Fitting a nanobody to a helix and strand on a Pseudomonas acetyltransferase

A protein surface built mostly from nonpolar side chains offers a binder few charges to pair with, so much of the work falls to shape: covering greasy groups without crowding them or stranding polar atoms away from water. This site on a Pseudomonas GNAT family acetyltransferase poses that problem, with a helix and a neighboring strand displaying leucine, methionine and alanine. All structures and binding effects described here are computed, and none has been checked by experiment.

The target sequence is: MWRKRLADSTDRHLKLVALNGGEVIGNIGLEQYARSRQSHVGSIGMGVASAWHGKGIGSMLLAAALDVADNWMNLHRVELTVYADNEAAQGLYRKFGFEVEGRLRDYAVRDGVFVDALSMARLR

The starting nanobody is: EVQLVESGGGLVQAGGSLRLSCVASGIILEGKMMAWYRQPPGNERDWVATIKDDVTIYADSVKGRFTVSRDNAKNTLYLQMNSLEPEDTATYYCWDYERKIWGQGTLVTVSS

The two are predicted to dock like this:
Amino acid sequence: MWRKRLADSTDRHLKLVALNGGEVIGNIGLEQYARSRQSHVGSIGMGVASAWHGKGIGSMLLAAALDVADNWMNLHRVELTVYADNEAAQGLYRKFGFEVEGRLRDYAVRDGVFVDALSMARLR
Amino acid sequence: EVQLVESGGGLVQAGGSLRLSCVASGIILEGKMMAWYRQPPGNERDWVATIKDDVTIYADSVKGRFTVSRDNAKNTLYLQMNSLEPEDTATYYCWDYERKIWGQGTLVTVSS
């Protein structure tokens, strides 16, 4: 088992956690696509505990993940999906250079109701 | 004039510890999103850790070994580095996300 070079061959996944006194209060995942023709692309998923919303935690996580995407993983495109009614998250993503590329109708079921999502991407 | 000045670097044996300081002048660090970065010889700068208030995020390569902290009374950001290894050899910088400024850096050399 080769520990040093796992970063080169298996480093398609990044998971960062935001800590407050040892407690995880948020996380962000970044996954580089496995296909060779899409190796310049990554996908992001992020969550922040509801008690910590509005305190800049999403910005901390996103700034750190995008730095890794740009400088360690050499990703040209980072994409995500966000619920169409989540204006706070959309605002955060726009602040970091994400733009809407499409609307996914009836993307999910939430509380018994269909909800749309937006696909967004950031190119460097 | 806003300045970030790193200090505390030096030569240390593998397995050893160092504490780096980043003293700010011209800005107040309290409440700011700040980070530590490092630049190994001949390589690009790598993110190490981020702090805002009491919330921290660490790169996987340093998690459990490094601790970032801040003393607001001294307007100083710290990086406590434990269990140092040769791959930690780098010039270490602090970073202010809001003003997008770097410090001048402090060199850490870890001998095997």

Numbering runs sequentially along each chain and follows no antibody scheme. In the starting model, the binder's CDR2 covers target Met60 and reaches the strand from Leu16 to Leu19. Binder Met33 in CDR1, Tyr37 and Trp47 in the framework, and Tyr97 in CDR3 lie along the target helix between Ser59 and Asp67. Each design is built on the current lead, the best sequence so far, and compared with it.

The first replacement is Thr50Val, at a CDR2 residue that rests on target Met60. The binder with Thr50Val is predicted to underperform the starting nanobody by a wide margin. Valine only grazes target Met60 and Ala64. Exchanging a hydroxyl for a methyl adds nonpolar character but no reach, and apparently buys no useful packing.

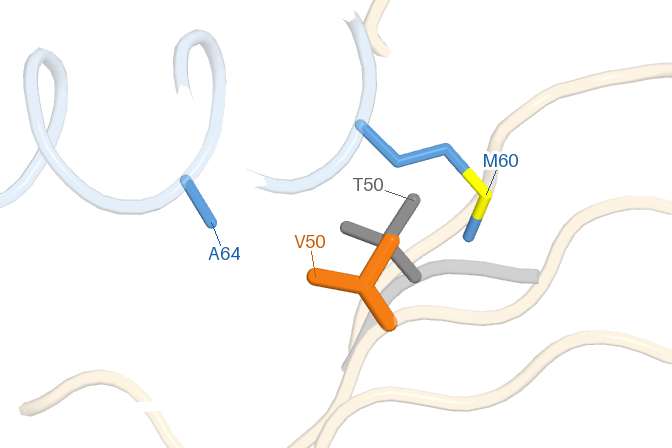
Thr50Val beside target Met60 and Ala64, with the old side chain in gray, the new one in orange and target residues in blue. Each close-up shows one of several predicted models, with close polar atoms joined by dashes; the text counts only contacts that most of the models share.

The next design combines Ile57Val and Tyr58Asp in CDR2. Binder Ile57 sits against target Leu16, Ala18, Met60 and Leu61, while Tyr58 just brushes Leu16. Predicted affinity improves, and this design becomes the current lead. Val57 keeps all four partners and adds target Val17, while Asp58 stays peripheral. Binder Lys52 gains target Gly56, and Tyr97 leaves Ala63. A shorter side chain may let CDR2 settle closer, though this pair alone cannot show which replacement helps.

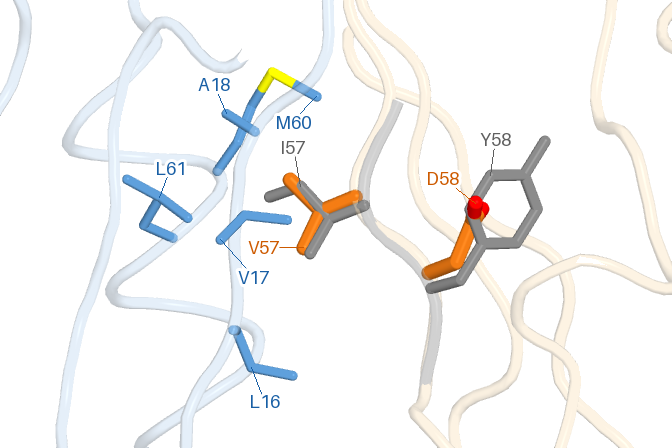
Ile57Val and Tyr58Asp with target Leu16, Val17, Ala18, Met60 and Leu61.

Val57Ile then restores isoleucine while keeping Asp58, removing the valine that spans target Leu16, Val17, Ala18, Met60 and Leu61. The modeled binder appears to hold the target less tightly. The contact with target Val17 disappears, as does that between binder Lys52 and target Gly56. This reversal suggests that valine itself contributes, and it stays.

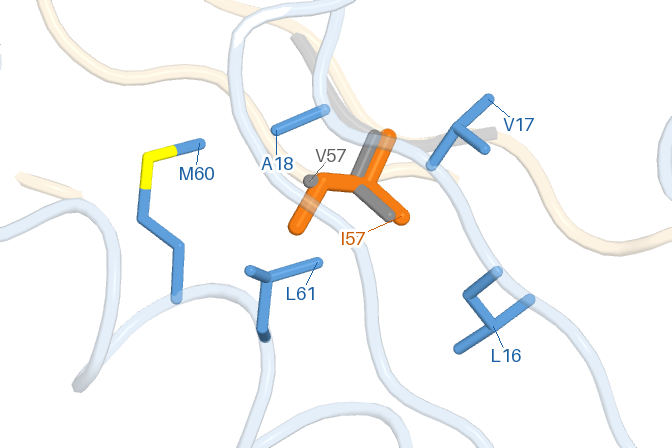
Val57Ile with target Leu16, Val17, Ala18, Met60 and Leu61.

Lys52Asp reverses the charge of a CDR2 residue lying against target Gly56 and Met60. This binder is expected to fall far short of the current lead, and no reliable bound arrangement emerges. Lysine's long hydrocarbon stem can cover nonpolar surface while its charge stays in water. Aspartate probably loses that cover and brings a charge too near the methionine.

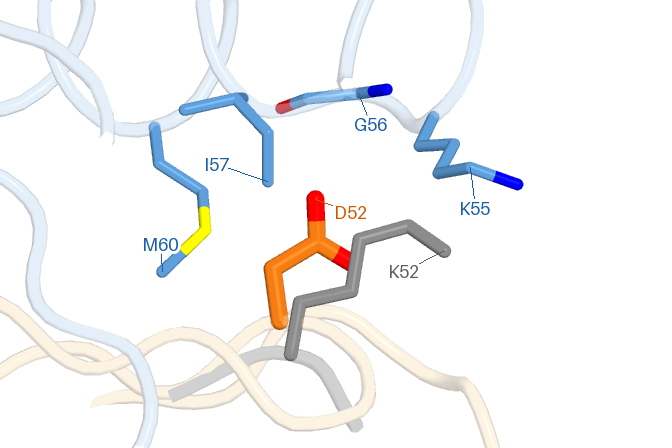
Lys52Asp overlaid on the lead's pose, with target Lys55, Gly56, Ile57 and Met60.

Val57Tyr puts an aromatic ring where valine nestles between the target strand and helix residues Met60 and Leu61. Predicted affinity is severely compromised. The model cannot place the binder with confidence, plausibly because a recess that favors valine over isoleucine has no room for tyrosine.

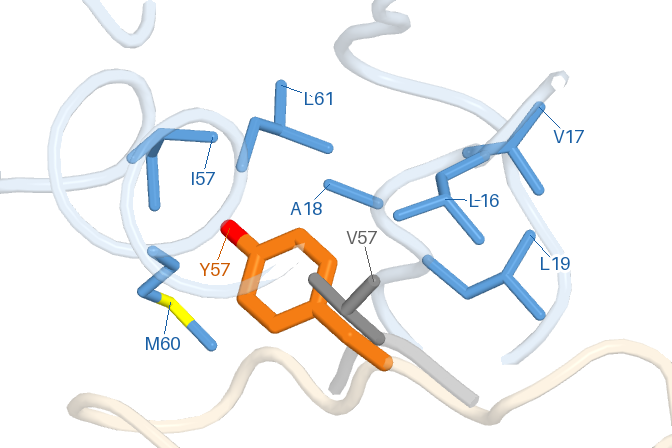
Val57Tyr overlaid on the lead's pose, with target Leu16 to Leu19, Met60 and Leu61.

Thr50Trp introduces the largest side chain where threonine touches only target Met60. With Thr50Trp, the binder is predicted to grip the target more tightly, and it becomes the current lead. The indole spreads across target Met60, Ala63 and Ala64, whose two small alanines likely leave space for a broad ring. The framework also shifts: binder Glu44 meets target Trp72, and Trp47 hydrogen bonds to the backbone of Ala64. The gain survives two possible costs, as binder Asp46 approaches the like-charged target Asp67 and Val57 loses Leu61.

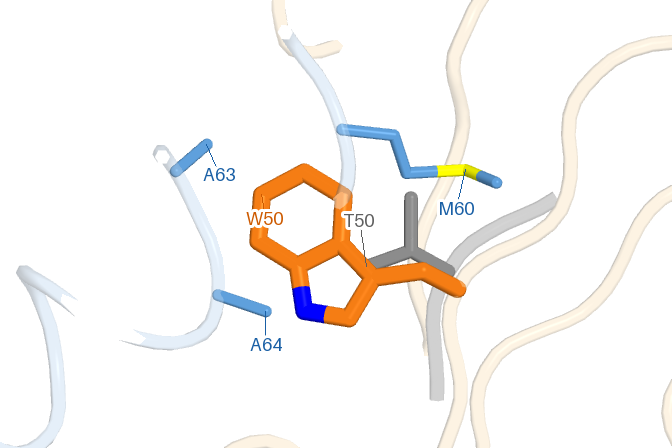
Thr50Trp with target Met60, Ala63 and Ala64.

Val57Ile returns in this new setting, where valine touches target Leu16, Ala18 and Met60. The binder with Val57Ile is computed to trail the current lead badly. Isoleucine recovers target Leu61, but the framework contact with Trp72, the hydrogen bond to Ala64 and the approach to Asp67 all vanish. One extra carbon may tilt the whole binder, so a local gain in contact can cost more elsewhere.

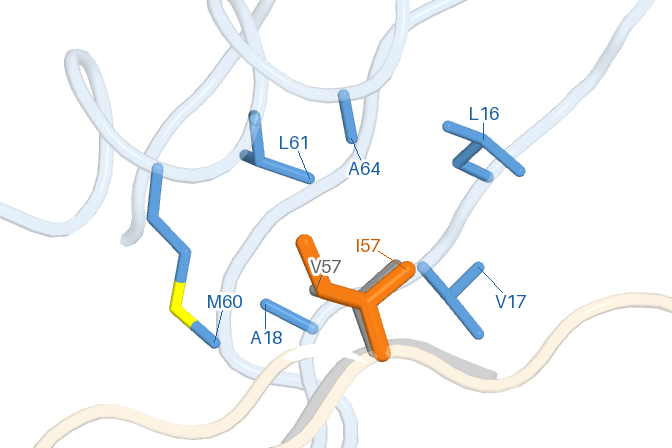
Val57Ile with target Leu16, Val17, Ala18, Met60, Leu61 and Ala64.

Val55Ile lengthens a CDR2 side chain enclosed by target Ala18, Ile25, Trp52, Ile57 and Met60. Predicted affinity drops sharply, and the complex has no dependable pose. Valine probably fills this nonpolar pocket already, leaving little room for another carbon.

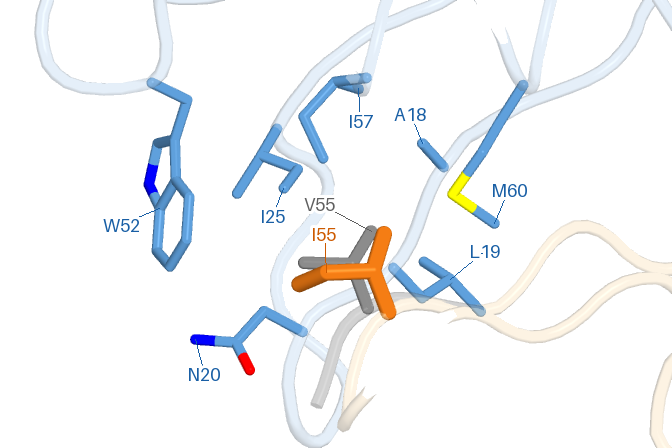
Val55Ile with target Ala18, Ile25, Trp52, Ile57 and Met60.

Thr56Gln and Tyr97Leu come together. Binder Thr56 makes a backbone-to-backbone hydrogen bond with target Leu19, and Tyr97 now lies against target Ala63 and Phe96. The modeled binder appears to bind far less tightly, with its placement uncertain. Glutamine keeps the backbone atoms but lacks the branching that favors an extended chain, while leucine reshapes the CDR3 contact. Either could be responsible.

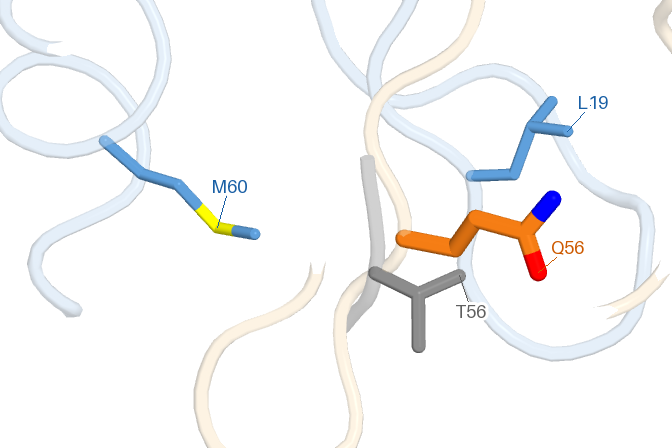
Thr56Gln with target Leu19 and Met60.

Trp50Leu exchanges the ring covering target Met60, Ala63 and Ala64 for a smaller nonpolar group. This binder is predicted to do much worse than the current lead and finds no convincing pose. Together with the valine result, this suggests that position 50 rewards a broad, flat surface more than greasiness alone.

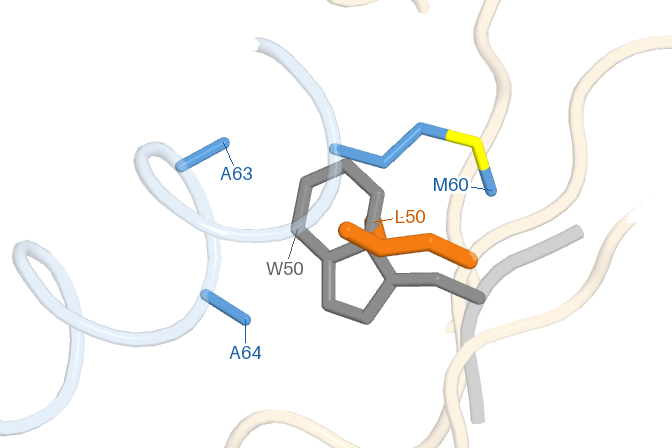
Trp50Leu with target Met60, Ala63 and Ala64.

The next design pairs Ile51Glu with Val57Gly. Binder Ile51, in CDR2, hardly reaches target Met60, whereas Val57 is seated on Leu16, Ala18 and Met60. Computed affinity is heavily compromised, and the binding geometry is unresolved. Glycine would empty the recess and loosen the backbone, a plausible cause, but the glutamate's share is unknown.

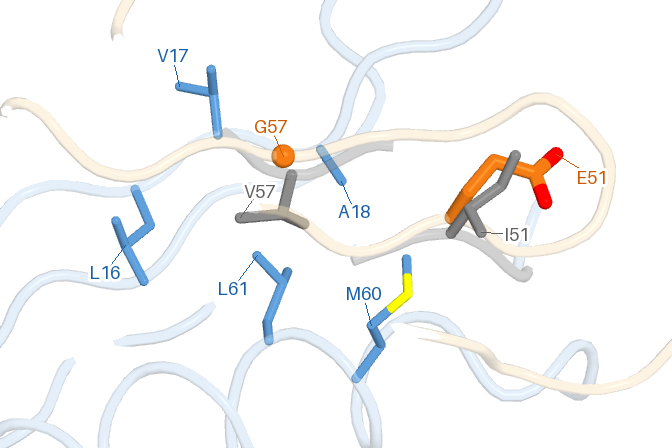
Ile51Glu and Val57Gly overlaid on the lead's pose, with target Leu16, Val17, Ala18, Met60 and Leu61.

Val55Thr and Thr56Ala alter both the binder residue in the pocket by target Trp52 and its neighbor bonded to target Leu19. With these replacements, the binder is expected to hold on much more weakly, and no trustworthy complex forms in the model. Threonine matches valine's shape but would bury a hydroxyl among nonpolar groups, and alanine may support the extended backbone less well. Their effects cannot be separated.

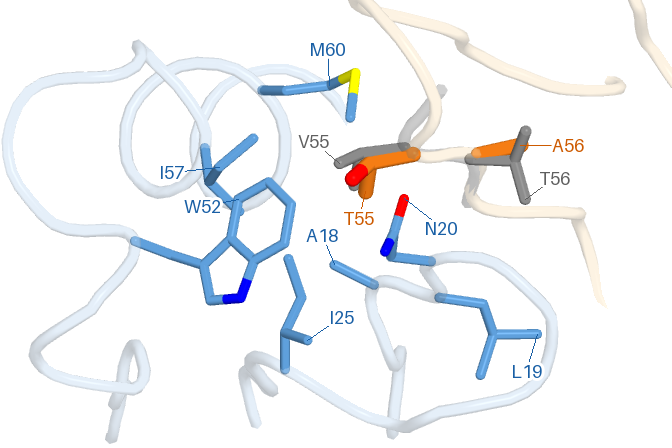
Val55Thr and Thr56Ala overlaid on the lead's pose, with target Ala18, Leu19, Ile25, Trp52, Ile57 and Met60.

Trp50Leu is next joined by Lys52Arg, changing the ring over target Met60, Ala63 and Ala64 and the lysine on Gly56 and Met60. This binder is predicted to underperform the current lead greatly. Each new side chain retains only Met60. Binder Val57 regains target Leu61, but Met33 loses Ser59, and Asp46 moves off Asp67 and gives up a hydrogen bond to Trp72. Leucine alone already does poorly, so the result shows only that arginine does not rescue it.

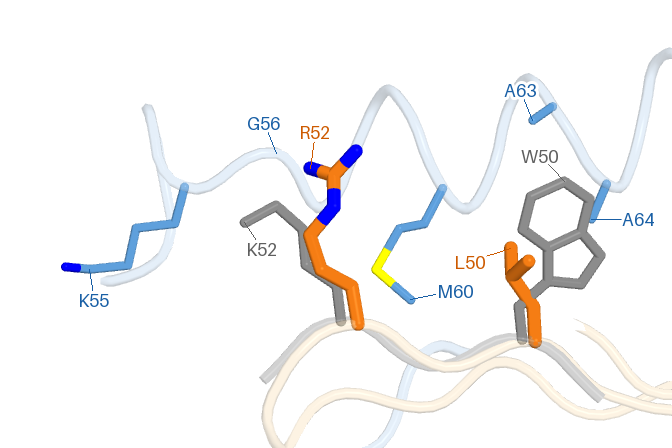
Trp50Leu and Lys52Arg with target Lys55, Gly56, Met60, Ala63 and Ala64.

Tyr97Val shortens the CDR3 side chain that touches target Ala63 and Phe96. Predicted affinity falls steeply, and the binder's position becomes uncertain. Lost ring packing could contribute, but so could the effect of a branched, nonpolar residue on the conformation of this short loop.

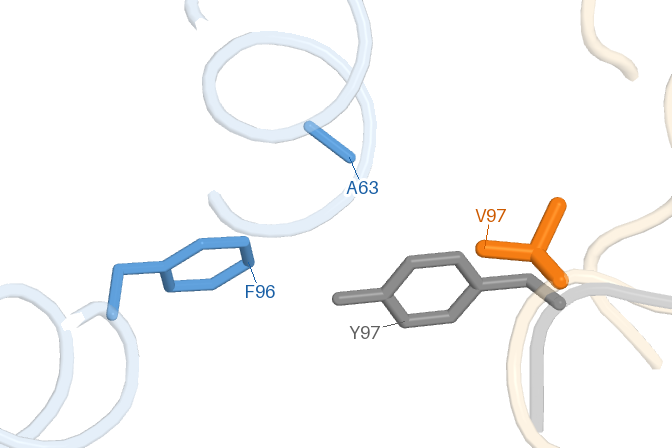
Tyr97Val overlaid on the lead's pose, with target Ala63 and Phe96.

Asp54Met changes a CDR2 residue that only skims target Leu19, Asn20 and Gly21. In the model, the binder appears to bind far less tightly and has no settled pose. Such light contacts do not explain the loss. Aspartate often stabilizes tight turns, so it may help present the neighboring Val55.

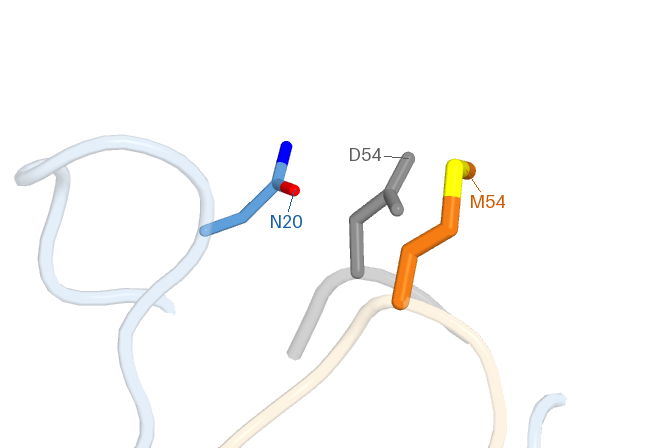
Asp54Met beside target Asn20.

Ile51Tyr and Tyr97Asp together change the residue grazing target Met60 and the ring against Ala63 and Phe96. The binder with both is predicted to roughly match the current lead, which is retained. Tyr51 remains marginal, and Asp97 makes no lasting target contact. Binder Asp46 gains a salt bridge with target Arg3, Asp54 a hydrogen bond involving backbone with Asn20, and Val57 a contact with Leu61, while Val55 loses Ala18. These gains may offset the missing ring, which is evidently not indispensable in this combination.

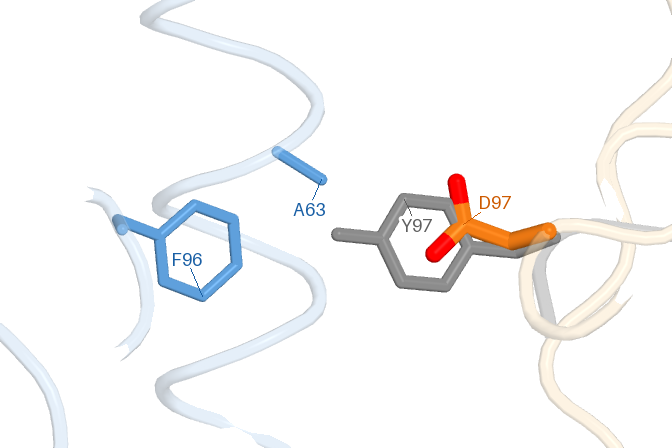
Tyr97Asp with target Ala63 and Phe96.

Ile51Lys places a positive charge at the same light contact with target Met60. Predicted affinity is essentially unaltered, and the current lead stands. Lysine also scarcely touches Met60, while binder Asp46 forms a salt bridge with target Arg5 and Trp47 leans on that arginine. The added contacts bring no evident benefit, perhaps because exposed charges are already well served by water.

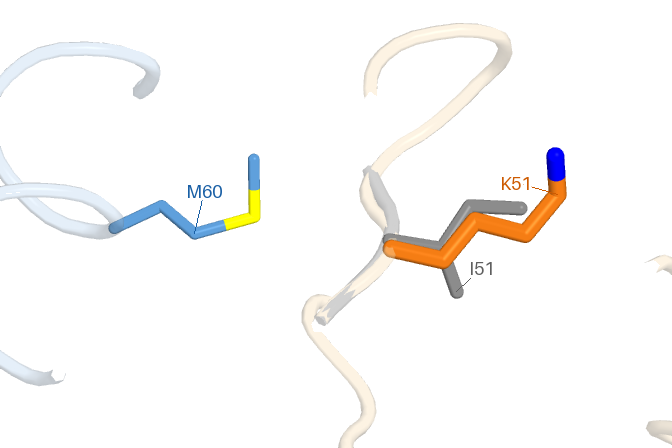
Ile51Lys beside target Met60.

Ile51Pro puts a backbone-constraining ring in place of that peripheral isoleucine near target Met60. With Ile51Pro, the binder is predicted to bind much less tightly, and its docking is unreliable. Since lysine and tyrosine can be accommodated here, the likely problem is the backbone: proline removes an amide hydrogen and may distort the segment carrying Trp50 and Lys52.

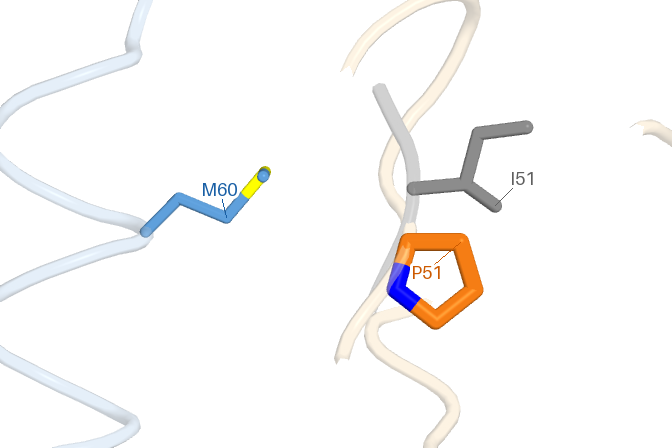
Ile51Pro beside target Met60.

The best design overall carries Thr50Trp, Ile57Val and Tyr58Asp. It is predicted to bind far better than the starting nanobody, with a confidently modeled interface.

Its sequence is: EVQLVESGGGLVQAGGSLRLSCVASGIILEGKMMAWYRQPPGNERDWVAWIKDDVTVDADSVKGRFTVSRDNAKNTLYLQMNSLEPEDTATYYCWDYERKIWGQGTLVTVSS

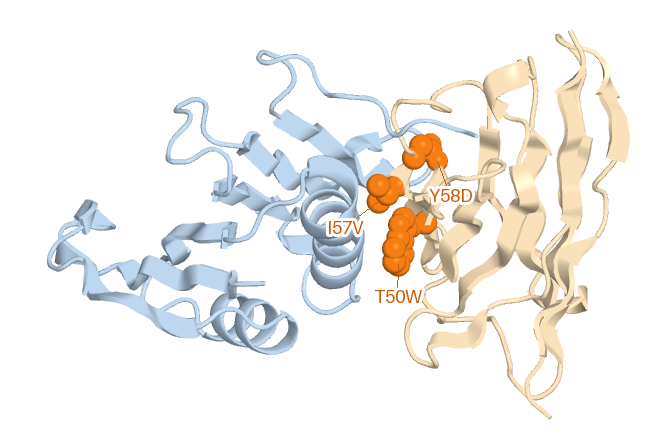
The final complex, with the target in pale blue, the binder in pale orange and side chains that differ from the start as orange spheres.

For this target, the predictions favor a closely fitted CDR2 around target Met60. Binder position 50 does best with a broad aromatic ring over target Ala63 and Ala64. Positions 55 and 57 favor valine, one in the pocket by target Trp52 and the other beside Leu16 and Ala18. Lysine suits position 52, and Thr56 pairs its backbone with target Leu19. The framework extends the interface, with binder Trp47 on target Leu16, Ala64 and Val68, Tyr37 hydrogen bonded to Asp67, and Glu44 and Asp46 against Trp72.

The predictions discourage enlarging either valine, using valine or leucine at 50, placing aspartate at 52, and disturbing the loop with proline at 51 or methionine at 54. Position 51 otherwise allows some variety. At 97, tyrosine is the safer choice and valine fares poorly, although aspartate is tolerated alongside Tyr51. Throughout, the modeled site favors side chains of the right size and shape over simply adding nonpolar bulk or contacts.